Edits to a nanobody directed at a putative thioesterase domain

The nanobody covers a surface formed by helices, neighbouring strands and loops on a thioesterase putative domain-containing protein from Oceanospirillales. All structures are computed, and each effect described reflects a model's assessment of the interface, not a measurement.

Target sequence: MLRAMEVDYRLYDGKQLQLTCPLSPNINDKGTFFGGSMSALTTICGWTMTSLKALEAGVNCDAVIAEQNLQFLTPARSELTAICECTTPETFTSCLQAGRRARLDLTVSLHSDGECVANFSGRYVAIPT

Starting nanobody: QVQLVESGGGLVQAGGSLRLSCAASGNINGKLFTGWYRQTPGSQRELVATIVEFEGLEAGNTNYVDSVKGRFTISGDNAKNTVYLQMSSLKPEDTAVYYCNLDLLLIEDMRVYSYWGQGTQVTVSS

The two are predicted to dock like this:
Amino acid sequence: MLRAMEVDYRLYDGKQLQLTCPLSPNINDKGTFFGGSMSALTTICGWTMTSLKALEAGVNCDAVIAEQNLQFLTPARSELTAICECTTPETFTSCLQAGRRARLDLTVSLHSDGECVANFSGRYVAIPT
Amino acid sequence: QVQLVESGGGLVQAGGSLRLSCAASGNINGKLFTGWYRQTPGSQRELVATIVEFEGLEAGNTNYVDSVKGRFTISGDNAKNTVYLQMSSLKPEDTAVYYCNLDLLLIEDMRVYSYWGQGTQVTVSS
Repeated sequence: MLRAMEVDYRLYDGKQLQLTCPLSPNINDKGTFFGGSMSALTTICGWTMTSLKALEAGVNCDAVIAEQNLQFLTPARSELTAICECTTPETFTSCLQAGRRARLDLTVSLHSDGECVANFSGRYVAIPT
Repeated sequence: QVQLVESGGGLVQAGGSLRLSCAASGNINGKLFTGWYRQTPGSQRELVATIVEFEGLEAGNTNYVDSVKGRFTISGDNAKNTVYLQMSSLKPEDTAVYYCNLDLLLIEDMRVYSYWGQGTQVTVSS
């Protein structure tokens, strides 16, 4: 499923992560972005951010999502950009470096043609391996 | 499938310089995160420097442990699948085995694949 969506990296600068996803392979019968693909893109964006933050803490982890909420705001009719911003909490890093699980609460917004089309929140857990 | 080979270690006097190289071979689709670690006998492996490089990014995001800031520089050469650690103003406390780590974040799998080299010895004499 994820390969068929054609998700790509756009940006990561240590605080902001952007992923992109084209319309064509993700189009529904109404000519708009399939809601399942929108949900997957937001989940993947939060997972990627959590994984990057764990790696920056120097700890190999499995990242899982524990809770999520997705609010669809308006239909999307073009390429999506998922945007997540995160300043790593000190407790996230210290817990991981102590060999403990660490929680990361993230928000992700989806944008199409400069308009926010969905808002996501998720609680991720990084588990040292 | 991915193999990492470190090189460039050796013996150097305090104040000197070394450049470590980490060459990756095999299938490196989605190379996203590379780090250098070091370890002395009886201690845990310590993070030294990291670089996040994505195809299409304007600049890689780098991080360093405080004890090496201003002395060490991590950089990458994607054409050669190689990451470097330029070490300057070396101190005896920098003596350690240096390990290269490459973490592939494969979005398609939602998996991180972690690879480690065998290490290269750096010895800084006083």

Numbering is sequential along each chain, not by an antibody scheme. Residues belong to the nanobody unless assigned to the target. Each design is built on and compared with the reference, the best design so far, initially the starting nanobody.

The first design is p.Met110Ile + p.Arg111Leu, in CDR3. Met110 lies against target Leu2 and Trp47, and Arg111 grazes that tryptophan. It is predicted to bind far worse, and the model cannot place it reliably. Branching near the backbone at 110 may fit poorly, or the arginine may matter.

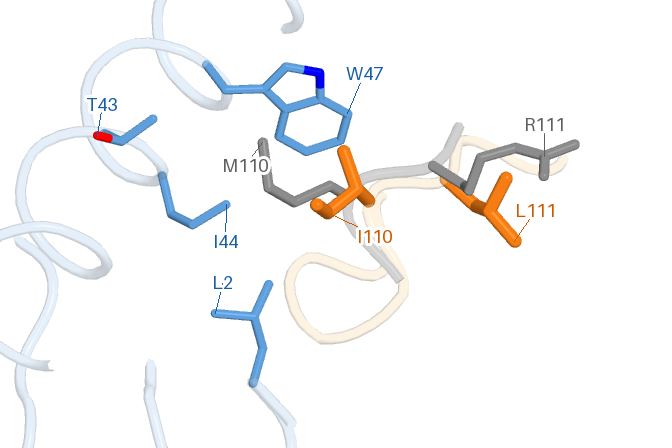
Edits p.Met110Ile + p.Arg111Leu near target Leu2, Ile44 and Trp47, with old side chains gray, new ones orange and target residues blue. Here and below, any dashes link polar atoms that lie close in one sampled model; the description keeps to bonds found in a majority of the models.

In p.Phe33Met + p.Glu55Pro + p.Ile107Leu, Phe33 of CDR1 starts against target Leu55 and Glu56, Glu55 of CDR2 has no lasting partner, and Ile107 meets target Val7, Tyr9, Leu19 and Ile44. Predicted affinity rises, and this becomes the reference. Met33 keeps its predecessor's partners, Pro55 stays free and Leu107 retains only target Val7. Leu32 gains target Leu52 and Asn61 gains target Tyr12, while Leu105 loses target Leu55. These shifts do not clearly explain the improvement.

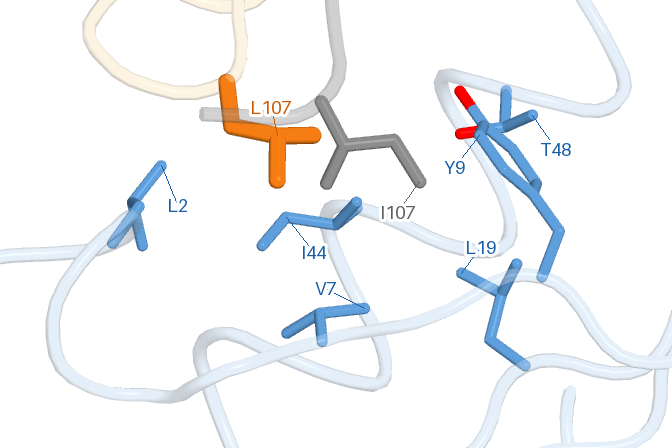
Edit p.Ile107Leu with target Val7, Tyr9, Leu19 and Ile44.

The pair p.Leu57Arg + p.Asp103Gly replaces a CDR2 leucine brushing target Arg10 and a CDR3 aspartate resting on target Leu55. It is predicted to be harmless, without displacing the reference. Arg57 hydrogen-bonds to the backbone of target Arg10, and Tyr37 and Asn61 also find backbone partners, but Gly103 hardly reaches target Leu55. Gains and losses may cancel.

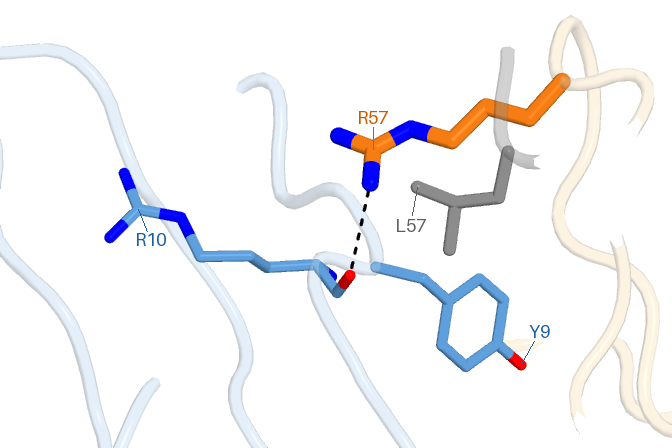
Edit p.Leu57Arg beside target Tyr9 and Arg10.

Design p.Lys31Asp + p.Met33Tyr + p.Val112Trp alters an unengaged lysine, the methionine on target Leu55 and Glu56, and a valine on target Trp47. By the model, it is much less likely to bind and is dropped. No dependable complex emerges. Either aromatic ring could crowd the helical surface, though the charge reversal may also contribute.

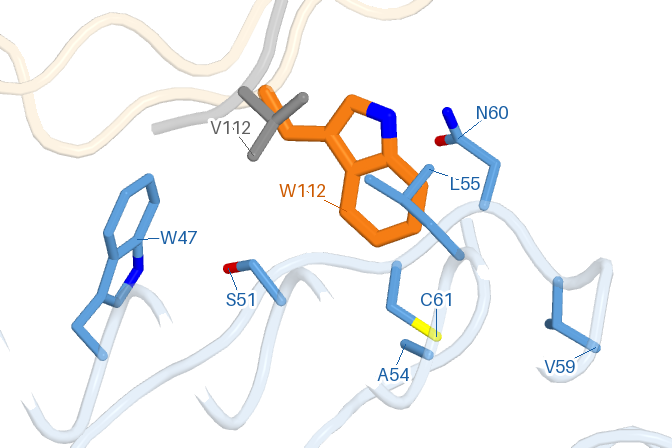
Edit p.Val112Trp with target Trp47, Ser51, Leu55 and Asn60.

With p.Thr50Lys + p.Leu105Arg, the old threonine skims target Glu56 and the leucine lightly meets target Tyr9, Trp47 and Thr48. The design ranks far worse than the reference, with no trustworthy placement. Burying a long, charged side chain at either position is plausibly costly.

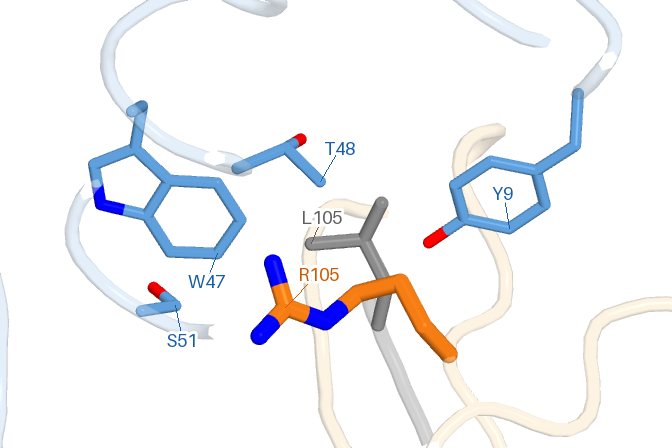
Edit p.Leu105Arg among target Tyr9, Trp47, Thr48 and Ser51.

Design p.Leu105Tyr + p.Met110Phe + p.Arg111Val changes the same leucine, the methionine now against target Ile44 and Trp47, and the arginine grazing that tryptophan. Predicted affinity falls sharply, so the reference stands. The binding geometry is unresolved. Rigid rings may not fit around target Trp47, but losing Arg111 again confounds that reading.

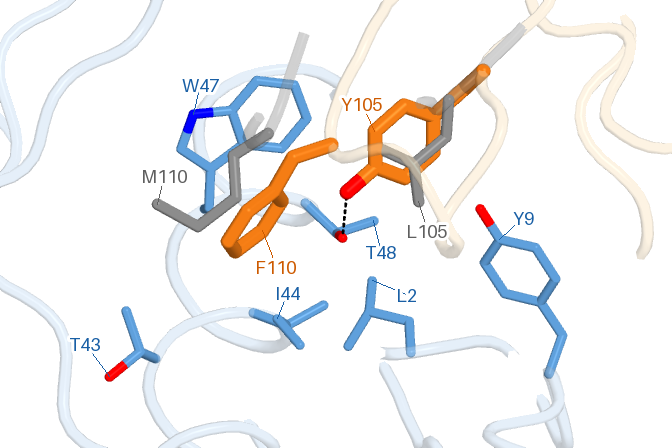
Edits p.Met110Phe + p.Leu105Tyr with target Tyr9, Ile44 and Trp47.

In p.Leu105Met + p.Ser114Leu, the loosely seated Leu105 changes along with a serine just reaching target Asn60. The pair is predicted to be very harmful and is set aside. Met105 settles on target Trp47 and Leu114 on target Asn60. Closer contact does not explain the loss, although leucine, unable to form side-chain hydrogen bonds, may suit the asparagine poorly.

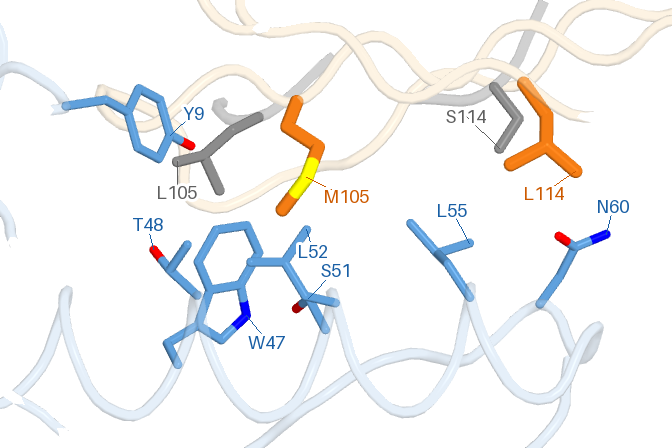
Edits p.Leu105Met + p.Ser114Leu with target Tyr9, Trp47 and Asn60.

Design p.Gly30Asn + p.Met33Gln replaces a glycine with no regular partner and the methionine on target Leu55 and Glu56. It is predicted to bind much worse and is not kept. The model finds no convincing arrangement. Glutamine approaches methionine in length, but its polar amide may be unwelcome beside the target leucine.

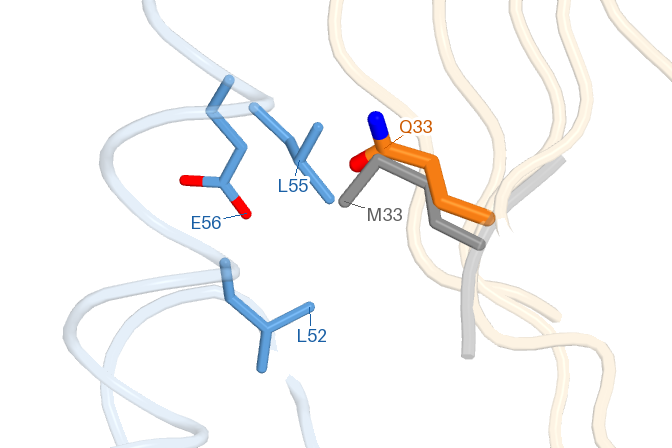
Edit p.Met33Gln near target Leu52, Leu55 and Glu56.

For p.Thr50Ala + p.Asp103Thr + p.Met110Ser, the old partners on the target are, respectively, Glu56 (faintly), Leu55, and Ile44 with Trp47. The design ranks far below the reference, and its position on the target is uncertain. Serine at 110 probably gives up useful nonpolar cover, though no edit is isolated.

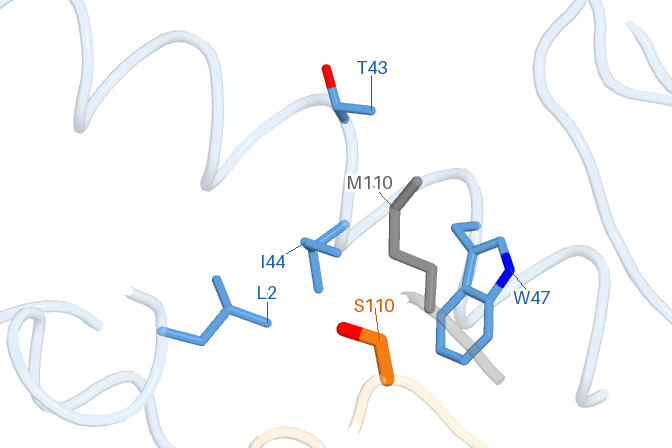
Edit p.Met110Ser with target Leu2, Ile44 and Trp47.

The edits p.Leu32Glu + p.Asp103Ser remove a leucine contacting target Tyr9 and Leu52 and the aspartate on target Leu55. Predicted affinity is essentially unchanged, as is the reference. Glu32 disengages, while Ser103 keeps target Leu55. Neighbours may compensate: Lys31 meets target Tyr9 and forms a salt bridge with target Asp8, and Met33 reaches target Leu52.

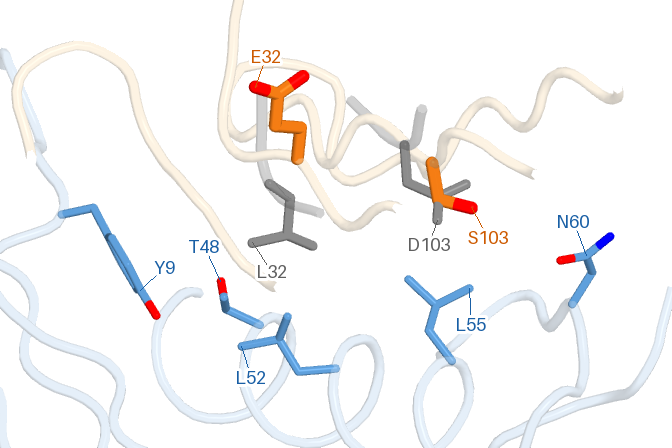
Edits p.Asp103Ser + p.Leu32Glu with target Tyr9, Leu52 and Leu55.

Design p.Met33Phe + p.Val52Leu restores the original ring against target Leu55 and Glu56 and lengthens a valine lying on target Tyr12. It is less likely to bind, by the model, and is discarded. Phe33 adds target Leu52, Leu52 of the nanobody adds target Tyr9, and Lys31 pairs with target Asp8. However, Leu32 loses target Tyr9 and Leu52, and Leu47 loses target Gly58, suggesting that the added bulk displaces neighbours.

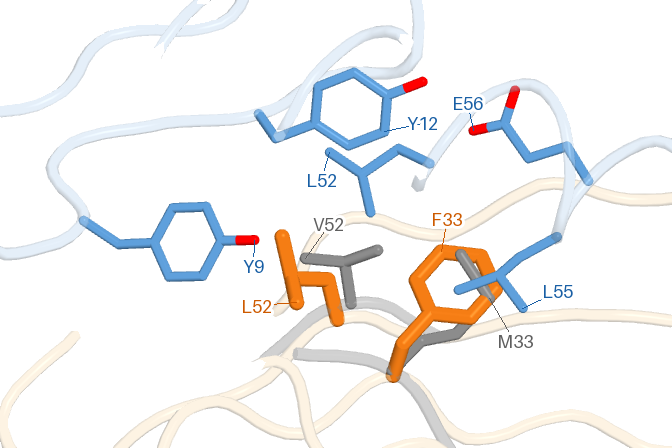
Edits p.Met33Phe + p.Val52Leu with target Tyr9, Tyr12, Leu52 and Leu55.

In p.Leu107Phe + p.Ser114Ile, the old leucine touches target Val7 and the serine sits marginally against target Asn60. The design is predicted to bind worse, leaving the reference in place. Phe107 spreads across target Val7, Tyr9, Leu19, Ile44 and Trp47, and Ile114 meets target Asn60, while Leu32 again loses its partners. As with Leu114, a nonpolar group beside the asparagine may be the liability.

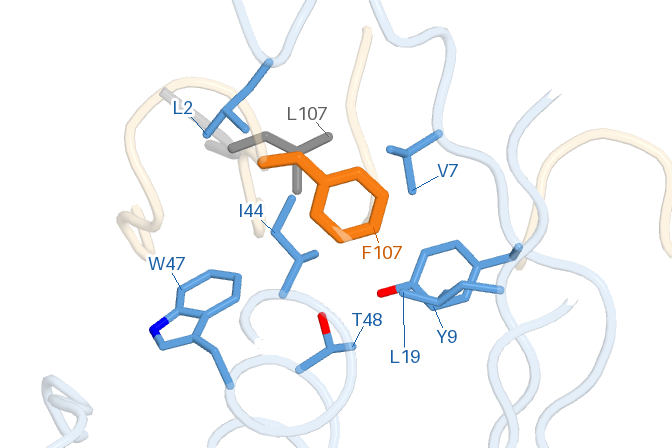
Edit p.Leu107Phe among target Val7, Tyr9, Leu19, Ile44 and Trp47.

Design p.Phe54Trp + p.Glu108Pro changes a CDR2 ring spanning the target strand from Tyr9 to Tyr12 and a glutamate brushing target Leu2 and Arg3. Predicted affinity falls, and neither edit is kept. Pro108 contacts both of the glutamate's partners, and Asp109 forms a salt bridge with target Arg3. Trp54 touches target Tyr9 and Leu52 but leaves the rest of the strand, and Asn61 loses target Tyr12 and Asp13. Weaker strand coverage is a likely cause.

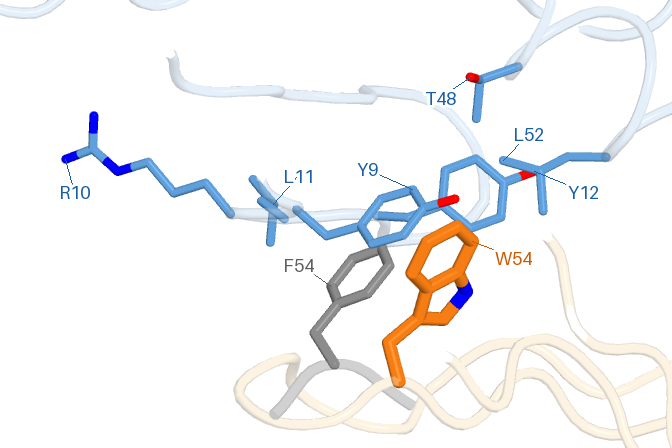
Edit p.Phe54Trp with target Tyr9, Arg10, Leu11, Tyr12 and Leu52.

The pair p.Asp103Asn + p.Leu105Met replaces the aspartate on target Leu55 and the leucine loosely meeting target Tyr9, Trp47 and Thr48. It is predicted to be helpful and becomes the reference. Asn103 keeps target Leu55 without carrying a charge, and flexible Met105 rests on target Trp47 and Thr48, perhaps filling the space better. Its presence here points to Leu114 as the problem in the earlier Met105 design.

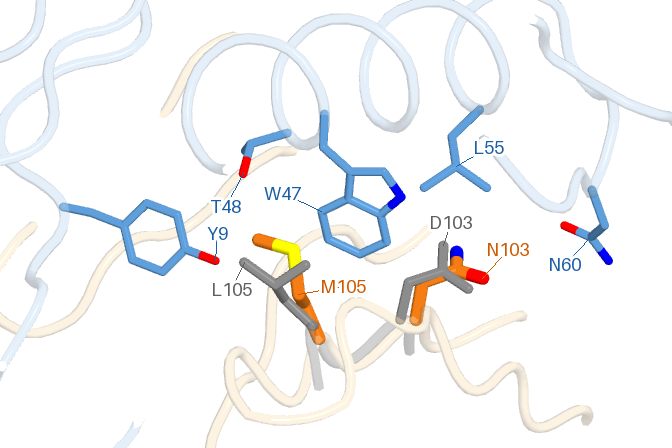
Edits p.Leu105Met + p.Asp103Asn with target Trp47, Thr48, Leu55 and Asn60.

Design p.Gly30Asn + p.Met110Leu alters the unengaged glycine and the methionine, here against target Leu2 and Trp47. It is predicted to bind far better and is adopted as the reference. Asn30 has no persistent contact, whereas Leu110 lies on target Trp47 and makes a backbone hydrogen bond to it. Leu107 trades target Val7 for Ile44, and Met105 releases target Thr48. Better seating of CDR3 seems plausible, although Asn30 could act indirectly. The earlier loss with Asn30 now looks more attributable to Gln33.

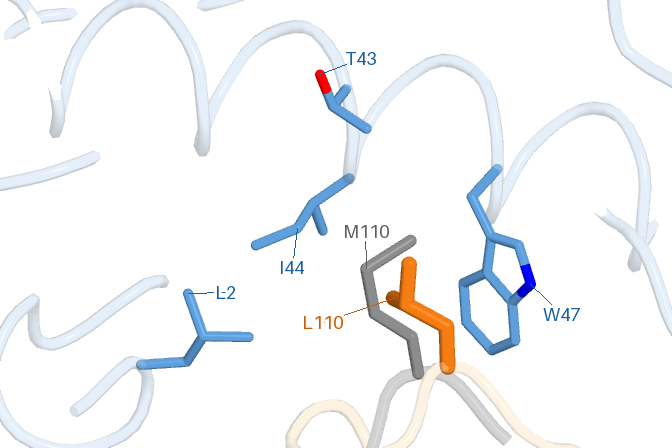
Edit p.Met110Leu with target Leu2, Ile44 and Trp47.

In p.Asn103Gln + p.Met105Asn, the old asparagine touches target Leu55 and hydrogen-bonds to target Asn60, while the methionine contacts target Tyr9 and Trp47. The design ranks much worse, and the reference holds. Gln103 preserves both interactions, and Asn105 hydrogen-bonds to target Tyr9 while touching target Trp47. Yet Leu107 loses target Ile44, and Ser114 loses its hydrogen bond to target Asn60. A polar amide between the aromatic rings, or extra length at 103, may unsettle the loop.

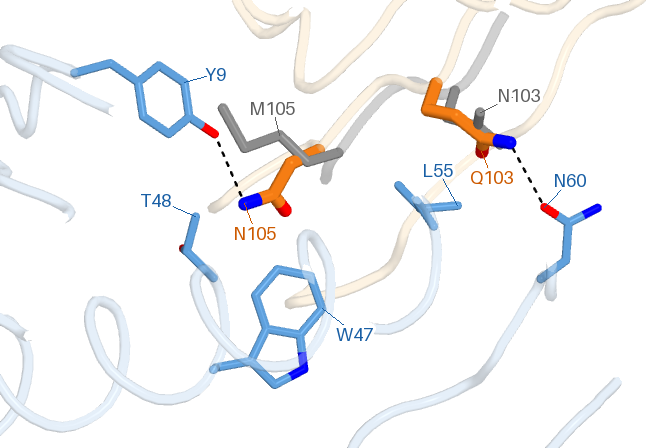
Edits p.Met105Asn + p.Asn103Gln with target Tyr9, Trp47, Leu55 and Asn60.

The best design overall carries p.Gly30Asn + p.Phe33Met + p.Glu55Pro + p.Asp103Asn + p.Leu105Met + p.Ile107Leu + p.Met110Leu. It is predicted to bind far better than the starting nanobody, with a confidently modelled interface.

Final nanobody: QVQLVESGGGLVQAGGSLRLSCAASGNINNKLMTGWYRQTPGSQRELVATIVEFPGLEAGNTNYVDSVKGRFTISGDNAKNTVYLQMSSLKPEDTAVYYCNLNLMLLEDLRVYSYWGQGTQVTVSS

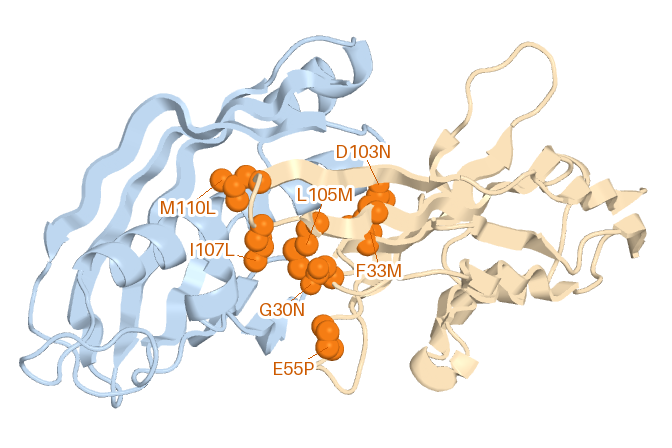
The whole final complex, with the target pale blue, the nanobody pale orange and side chains that differ from the start as orange spheres.

The predictions favor medium-sized nonpolar side chains around target Trp47, supplied by Met105, Leu107, Leu110 and Val112, with Met105 also reaching target Tyr9 and Leu107 target Ile44. They favor flexible, nonpolar Met33 beside Leu32 over target Leu52 and Leu55, and retaining Val52 and Phe54 against target Tyr12. Polar partners suit the margins: Asn103 and Ser114 hydrogen-bond to target Asn60, Asn61 to the backbone of target Asp13, and Glu108 forms a salt bridge with target Arg3.

The predictions disfavor larger aromatic rings at 33, 54, 105, 107, 110 and 112, polar replacements at 33, 105 and 110, isoleucine at 110, and bulky nonpolar residues at 114. Because edits come in combination, these preferences are inferences. Across the designs, a close fit that preserves neighbouring interactions appears to matter more than added contact.